# Designing a minibinder against an Impact N-terminal domain

A protein surface that mixes exposed backbone, nonpolar side chains and positive charge poses an awkward chemical problem. A partner must cover the nonpolar parts without leaving nearby polar groups stripped of water and unpaired. Such a site, formed by helices and adjoining loops, was the target here, on the Impact N-terminal domain-containing protein from Bowdeniella.

Target sequence: MTLARSTTAHAELEISRSKFLGYTRRVENEAAAREFFAEIRAQYPDARHHCTAFSIADGPNPIERSSDDGEPSGTAGMPMLAALRGSGLIDVAVVVVRYFGGIKLGTGGLVRAYTNTTIATLDAGTKVHLVALPTWELTVGAGDAGRLRAALENQGVSVLNVAYGFDPERPTDARFTLSYDNGDELMSLLASLTHGDATPVRLADRISEVAL

Starting 64-residue minibinder: MKLKFNDEEMLEYVDMLQRMASNGDLEEFFEFLDEIDDDGSVYTLRELLRLFREYIEKKRKEKQ

The predicted pose of the binder on its target:
């Protein structure tokens, strides 16, 4: 389970006049997490604390990191990571920006604030499952492309892309990128629609989001 | 106060907080941290957890 791509969810809590601004985003790797953290830090350059946590899939064990960013050790980043683990989300990074409001929170107050802000921020996110969809490439004459696309879409085949003029040696060809769950049905459909001339090539599976 | 955790203890602390969130103990743990908080104390995870267990047991006896 992860967050929908291309979104940043946020929440804000105020606790003892301190403001806690949470942001969360899907990240596929550590470089993407670091870029996200830098982006939020640049938006809040006057805040003293930009605390972070991430959990990213890496084979059998996730890569997990946290940072207290000037808060007392164990009061921010680790509570955020615990909340992130408890959410069941993977490939996610969280930032909590804090503005001090003039009233000290104490150790328990800080752990509470970072925990609750992280939970609220993750709850604001759109959660999805990732599904690996079988994907093929097919080349046809451009004059057939419109008919082929319509027939494929009517059968429920996902036409992910159609490229024209992709090969200077084949200026009238169109290249389809297709996805469908049932490869045998697709091969039969393509054979019928192309009068047996189809030469589809299997590609790497495409990762798709499915709503929870 | 300061929390002096080695690398193994850091992971255990994260796991502990996650379990407390699941069990509904997290607010009581926050109250405990505030009660023992001071400017000079340094705790390992083992010491912190021992004190927390004592805190919980004391609270249960007060309810009996």
């Amino acid at each position: 389970m992860t967050l929908a791509r291309s979104t940043t969810a946020h929440a804000e809590l105020e606790i003892s006049r301190s403001k806690f601004l949470g942001y969360t985003r899907r990240v596929e790797n550590e470089a993407a997490a670091r870029e996200f953290f830098a982006e939020i830090r640049a938006q809040y350059p006057d805040a003293r604390h930009h605390c972070t946590a991430f959990s990213i899939a890496d084979g059998p064990n996730p890569i997990e990191r946290s940072s207290d960013d000037g808060e007392p050790s164990g009061t921010a980043g680790m509570p955020m990571l615990a909340a992130l683990r408890g959410s069941g989300l993977i490939d996610v990074a969280v930032v909590v920006v804090r503005y001090f409001g003039g009233i000290k929170l104490g150790t328990g107050g800080l752990v509470r604030a970072y925990t609750n802000t992280t939970i609220a921020t993750l709850d604001a996110g759109t959660k999805v499952h990732l599904v690996a969809l079988p994907t093929w490439e097919l080349t046809v004459g451009a004059g057939d492309a419109g008919r082929l696309r319509a027939a494929l879409e009517n059968q429920g085949v996902s036409v992910l892309n159609v490229a024209y003029g992709f090969d200077p040696e084949r200026p009238t060809d169109a290249r389809f990128t297709l996805s469908y769950d049932n490869g045998d049905e697709l091969m039969s459909l393509l054979a019928s629609l192309t009068h047996g001339d189809a030469t589809p090539v299997r590609l790497a599976d495409r990762i798709s989001e499915v709503a929870l | 106060m300061k929390l002096k955790f080695n690398d193994e203890e850091m992971l255990e602390y994260v796991d502990m907080l996650q379990r407390m969130a699941s069990n509904g103990d997290l607010e009581e743990f926050f109250e405990f941290l505030d009660e023992i908080d001071d400017d000079g104390s340094v705790y390992t995870l083992r010491e912190l957890l021992r004190l927390f267990r004592e805190y919980i047991e004391k609270k249960r006896k007060e309810k009996q």

All structures were modeled, so every effect on binding described here is a prediction rather than a measurement.

In the starting model, binder helix 1 lay against target residues Met78 to Gly86, while binder helix 2 covered target residues Thr107 to Thr115. Each trial altered the best design so far, called the template, and was compared with it.

## Trial 1: L3A, E27D and D34N

Together, L3A, E27D and D34N were predicted to be damaging. In the template, the binder's loop residue Leu3 rested on target Gly74. On helix 2, Glu27 formed a salt bridge with target Arg112, and Asp34 hydrogen-bonded to the backbone of target Gly108 and Gly109. The replacements shortened two side chains and neutralized the third. No reliable binding arrangement emerged, and the loss could not be assigned to any one change.

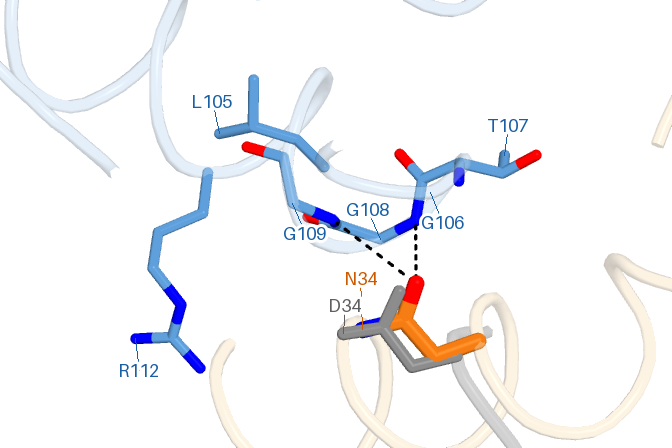
D34N is shown near target Gly108, Gly109 and Arg112, with the old side chain in gray, the new one in orange and target residues in blue. Dashes in these pictures mark polar contacts in a single prediction; the discussion ignores those that don't recur across predictions.

## Trial 2: E27K

The E27K variant was expected to be a much weaker binder. Binder Glu27 had paired with target Arg112, whereas lysine would bring a positive charge toward that arginine. Repulsion in place of attraction was a likely explanation, although the variant could not be placed on the target with confidence.

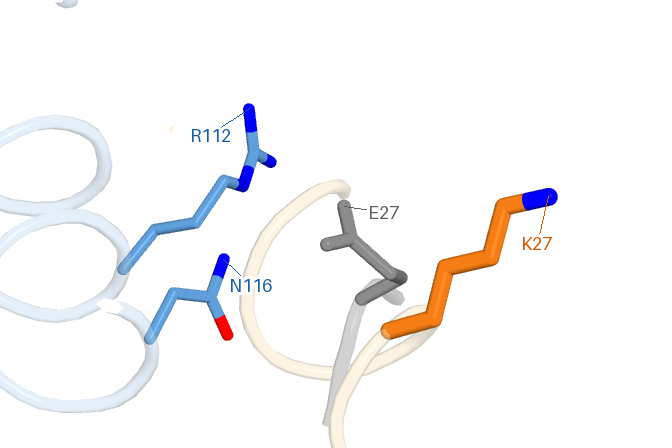
E27K is shown with target Arg112 and Asn116.

## Trial 3: E31P

E31P was computed to be highly unfavorable. Binder Glu31 only grazed target Arg112, so there was little direct contact to lose, yet the variant had no dependable docked position. Proline lacks a backbone amide hydrogen and tends to disrupt helices. It probably distorted helix 2, which held several contacting residues in place.

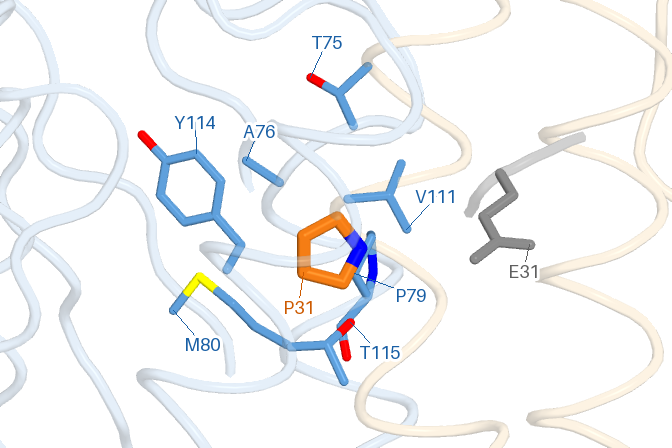
E31P, overlaid on the earlier design's pose, is shown with target residues including Pro79, Val111 and Thr115.

## Trial 4: L26I, F30I and D34M

Combining L26I, F30I and D34M on helix 2 was predicted to be severely damaging. Binder Leu26 had only brushed target Thr115, but Phe30 had spread across target Gly108, Val111, Arg112 and Thr115. Isoleucine offered a smaller surface than that ring, and methionine could not reproduce the backbone hydrogen bonds of Asp34. Either change might have contributed, but the binding geometry was unresolved and the effects were inseparable.

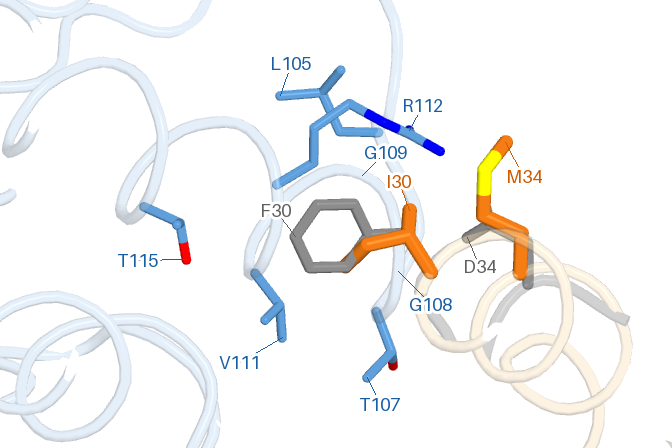
F30I and D34M, superimposed on the earlier design's pose, are shown with target Gly108, Gly109, Val111, Arg112 and Thr115.

## Trial 5: F30Q

With F30Q alone, the design was expected to be a weaker binder. The ring of binder Phe30 had covered target Gly108 and Val111 and lain against Arg112 and Thr115. Glutamine is narrower and more polar, and the model offered no trustworthy contacts for it. The result suggested that this patch suited a broad, flat side chain.

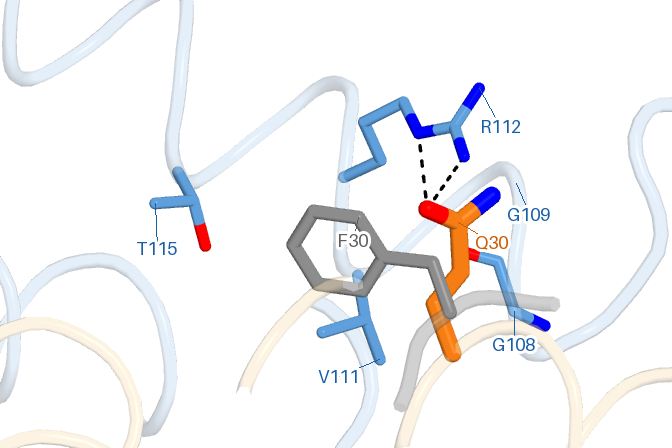
F30Q is shown against target Gly108, Val111, Arg112 and Thr115.

## Trial 6: L3S

The loop replacement L3S was computed to be strongly unfavorable, and it left the binder's placement uncertain. Binder Leu3 had lain on target Gly74, where the lack of a side chain lets a nonpolar group approach the backbone closely. Small, polar serine presumably could not supply that cover. Why it fared worse than the combination containing L3A was unclear.

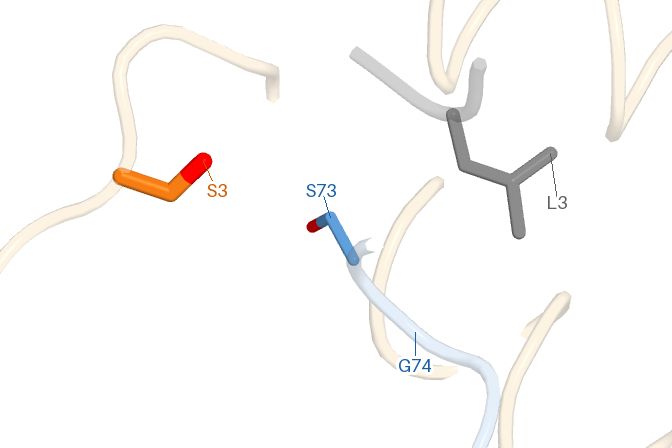
L3S, laid over the earlier design's pose, is shown beside target Ser73 and Gly74.

## Trial 7: M10L, D15Q and F30Q

A much weaker binder was expected from M10L, D15Q and F30Q, and no convincing complex was obtained. On helix 1, binder Met10 had contacted target Met78, and Asp15 had formed a salt bridge with target Arg85. The variant introduced a branch at position 10, removed the charge at 15 and lost the ring at 30. F30Q had been unfavorable alone, but the shares of the other two replacements were unknown. The starting design remained the template.

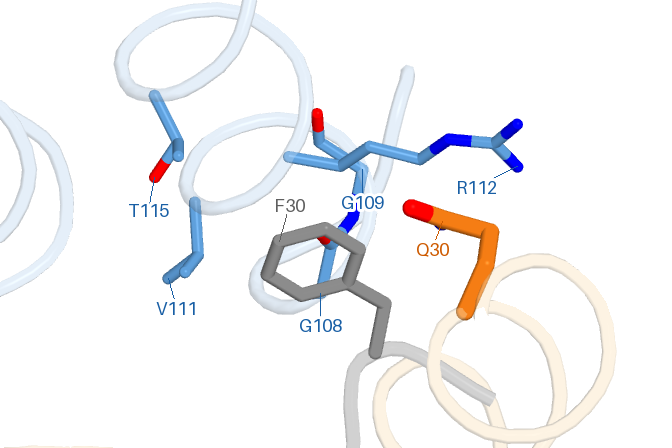
F30Q, one of this trial's replacements, is shown with target Gly108, Val111, Arg112 and Thr115.

## Trial 8: L11E

L11E was predicted to be advantageous, and the variant became the template. Binder Leu11, on helix 1, had made only marginal contact with target Arg85, whereas glutamate formed a salt bridge with it. A carboxylate was a plausible match for this arginine, but contacts also shifted elsewhere. Binder Asp34 gained a salt bridge to target Arg112 and lost its hydrogen bond to the Gly108 backbone, while binder Asp37 lost its bond to the side chain of target Thr107. The benefit therefore could not be traced to one interaction.

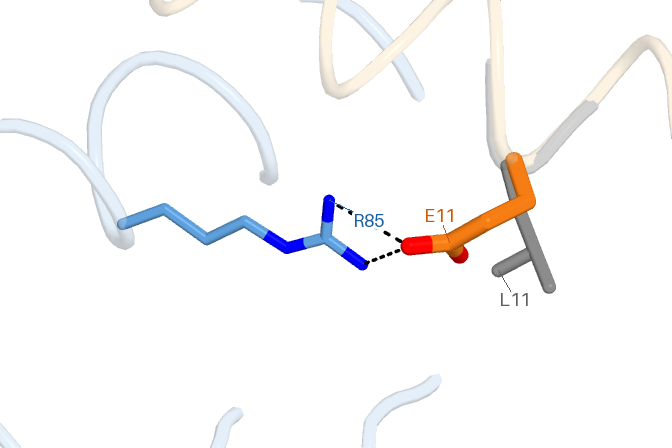
L11E is shown beside target Arg85.

## Trial 9: D37E

Although it preserved the charge, D37E was computed to be unfavorable. Binder Asp37, in the loop after helix 2, had hydrogen-bonded to the backbone of target Thr107. Glutamate kept no persistent contact with the target. Hydrogen bonds depend closely on distance and angle, and the extra methylene probably carried the carboxylate out of position.

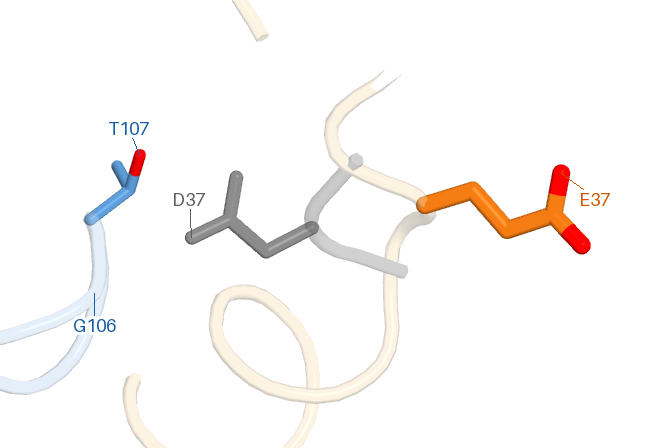
D37E is shown near target Gly106 and Thr107.

## Trial 10: M10I

The M10I replacement was predicted to be very damaging. Binder Met10 had reached target Met78 with a flexible, unbranched chain, whereas isoleucine is shorter and branches next to the backbone. With no credible pose to inspect, a poor fit of shape was only an inference, but nonpolar character alone was evidently insufficient.

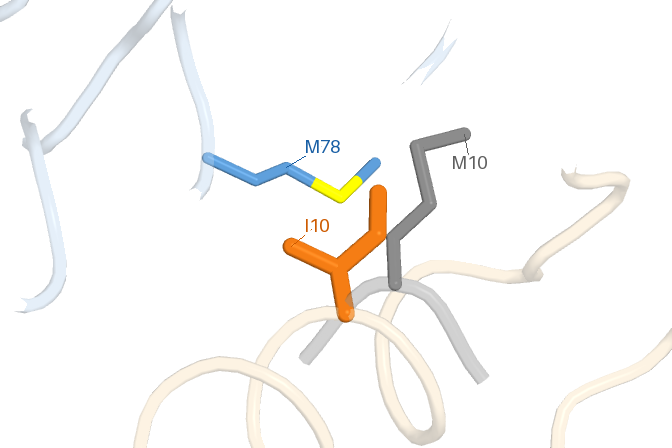
M10I is shown next to target Met78.

## Trial 11: E11I

E11I was predicted to be tolerated, with essentially no change from the template. The salt bridge from binder Glu11 to target Arg85 disappeared, and isoleucine made no lasting target contact. That bridge thus seemed dispensable, and the contacts did not explain why both residues fared better than the original leucine. Glu11 was retained.

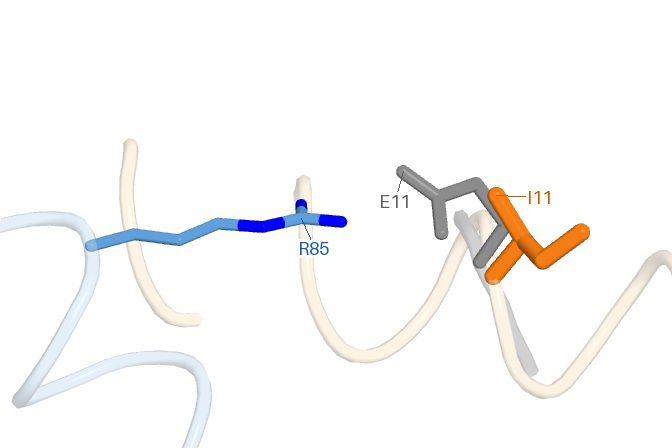
E11I is shown beside target Arg85.

## Trial 12: L33H

L33H gave what was expected to be a far weaker binder, with no well-defined position on the target. Binder Leu33, on helix 2, had nestled against target Gly108 and Val111. Histidine would press a rigid, polar ring onto this largely nonpolar spot, probably fitting poorly and leaving its nitrogens without partners.

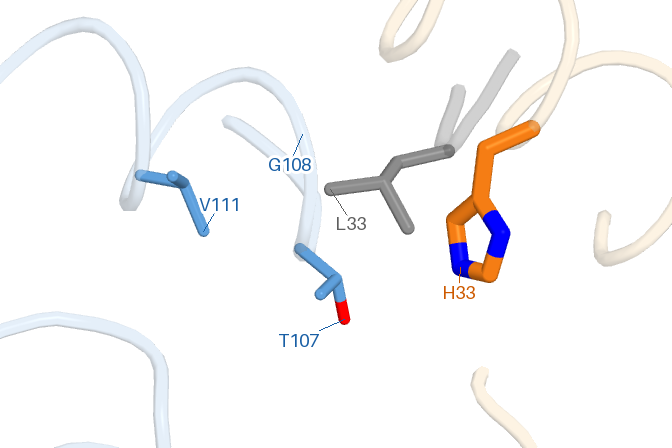
L33H, overlaid on the earlier design's pose, is shown with target Thr107, Gly108 and Val111.

## Trial 13: D15T, Q18E and E27S

The set D15T, Q18E and E27S was computed to be highly unfavorable and yielded no reliable complex. In this template, binder Asp15 only skimmed target Arg85, while Gln18 lay against target Arg85 and Gly86. Serine at 27 could not preserve the salt bridge to target Arg112, a loss consistent with the E27K result. Threonine might also have destabilized helix 1, so no single cause was established.

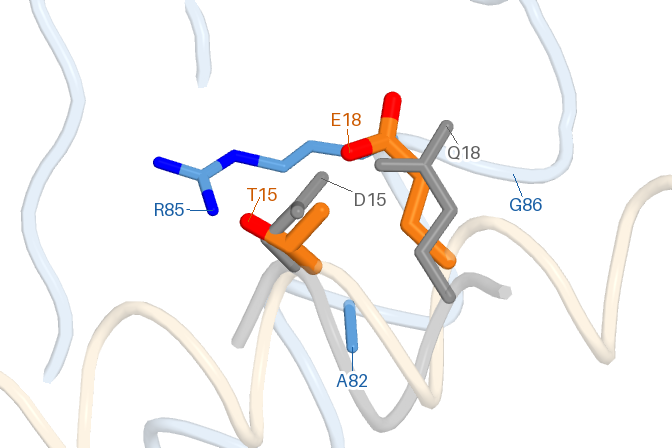
Q18E and D15T are shown with target Ala82, Arg85 and Gly86.

## Trial 14: M10Q

With M10Q, the design was expected to be a much stronger binder, and it became the template. Binder Gln10 lay against target Met78 just as methionine had, so the contacts did not account for the large gain. Like methionine, and unlike isoleucine, glutamine extends from the backbone through two methylenes. It may have preserved that fit while presenting a more water-compatible tip.

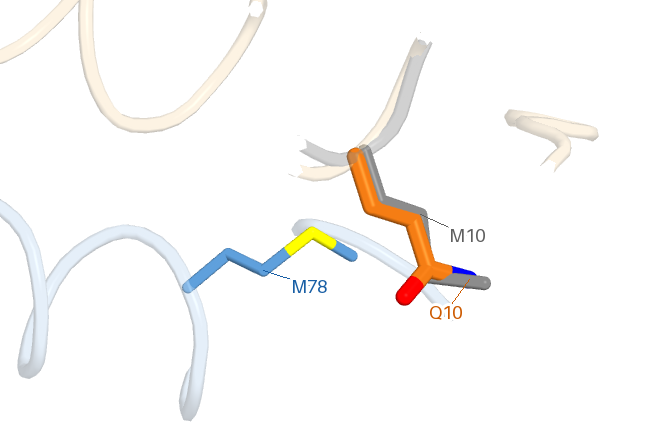
M10Q is shown next to target Met78.

## Trial 15: M1R

At the binder's N-terminus, M1R was predicted to be damaging. Met1 had rested on target Thr107, but arginine made only glancing contact, and binder Leu33 now touched that threonine. The charged side chain may have favored solvent over the threonine's small nonpolar surface, a loss that the added Leu33 contact apparently did not offset.

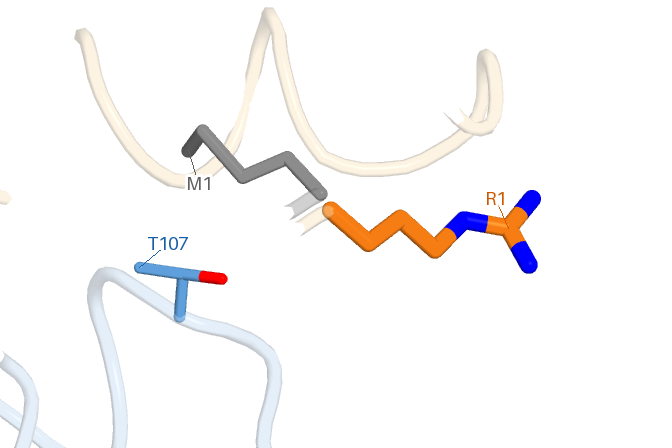
M1R is shown near target Thr107.

## Trial 16: Q18E

On its own, Q18E was computed to be neutral, and the template kept Gln18. The binder's glutamine had lain along target Arg85; glutamate did likewise and also touched target Gly86, but formed no salt bridge. Their similar shapes probably mattered more than charge. This made Q18E a less likely cause of the loss in trial 13, although the template had since changed.

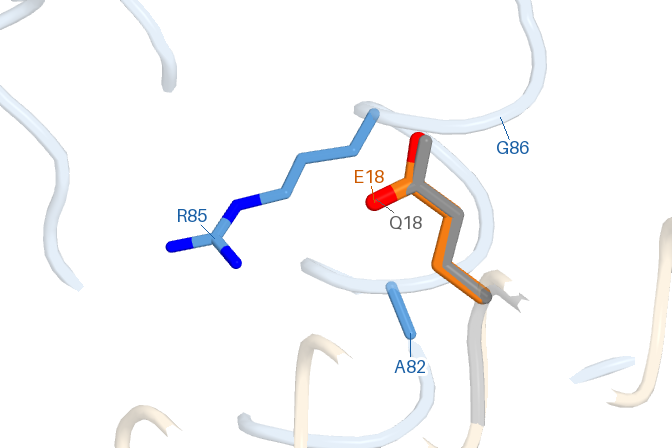
Q18E is shown with target Ala82, Arg85 and Gly86.

## Trial 17: D15Q, F30Y and K63N

Taken together, D15Q, F30Y and K63N were predicted to be advantageous, and all three entered the template. Binder Tyr30 kept an aromatic ring against target Val111 and Arg112, gaining contact with Gly108 and losing it with Thr115. Position 15 still only grazed target Arg85, and position 63, on helix 3, had no sustained target contact before or after.

Elsewhere, binder Phe5 settled against target Met78, and Gln18 gained contact with target Ala82 and a hydrogen bond to Arg85. Binder Asp34 lost its salt bridge to target Arg112. Tyrosine fitted the apparent preference for a ring at position 30, but no replacement could be credited individually.

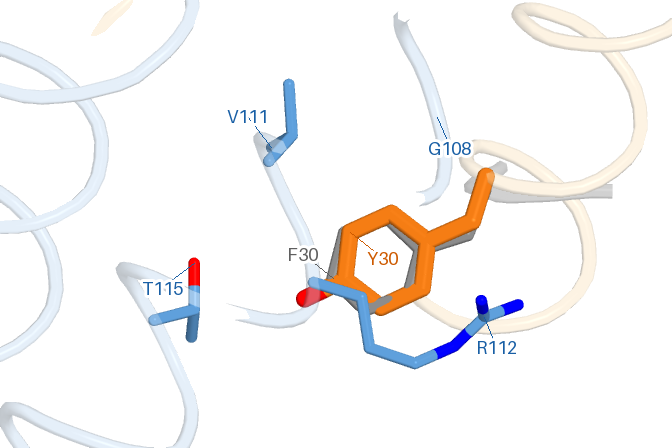
F30Y is shown against target Gly108, Val111, Arg112 and Thr115.

## Trial 18: M1F, E11D and L17V

The combination of M1F, E11D and L17V was expected to make a far weaker binder and was not adopted. Binder Met1 had contacted target Thr107, Glu11 had paired with target Arg85, and Leu17 on helix 1 had covered target Pro79 and Ala82. Phenylalanine added rigid bulk, while aspartate and valine shortened the reach and are poorer helix formers. Any of these could have contributed, and the variant's pose was too uncertain to distinguish among them.

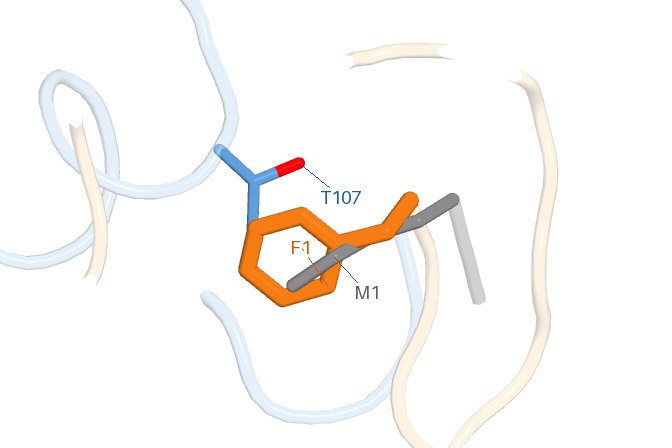
M1F is shown near target Thr107.

## The resulting design

The best design came from trial 17 and carried M10Q, L11E, D15Q, F30Y and K63N. Its interface was modeled with confidence, and it was expected to be a much stronger binder than the starting design.

Final sequence: MKLKFNDEEQEEYVQMLQRMASNGDLEEFYEFLDEIDDDGSVYTLRELLRLFREYIEKKRKENQ

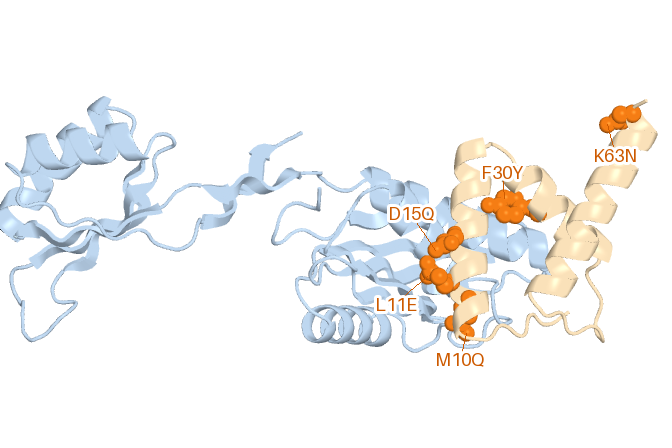
The whole final complex is shown with the target in pale blue, the binder in pale orange and the side chains that differ from the start as orange spheres.

## What the predictions favored at this site

Against the target helix bearing Gly108, Val111 and Arg112, the predictions favored an aromatic ring at binder position 30, leucine at 33 and glutamate at 27. The short carboxylates of binder Asp34 and Asp37 hydrogen-bonded to the target backbone from Thr107 to Gly109, though only Asp37 was tested alone. Near the N-terminus, binder Met1 and Leu3 gave nonpolar cover to target Thr107 and Gly74.

Against target Met78, glutamine at binder position 10 gave the largest predicted gain from a single replacement. Binder Tyr13, Val14 and Leu17 covered the surface from target Gly74 to Arg85, but their individual importance was not isolated. The edge near target Arg85 was more permissive, accepting glutamate or isoleucine at binder position 11 and glutamine or glutamate at 18.

The predictions argued against positive charge at binder positions 1 and 27, serine at 3, glutamine at 30, histidine at 33 and proline within helix 2. They also disfavored isoleucine at 10 and glutamate at 37, where keeping the general chemistry did not make up for a change in shape or reach.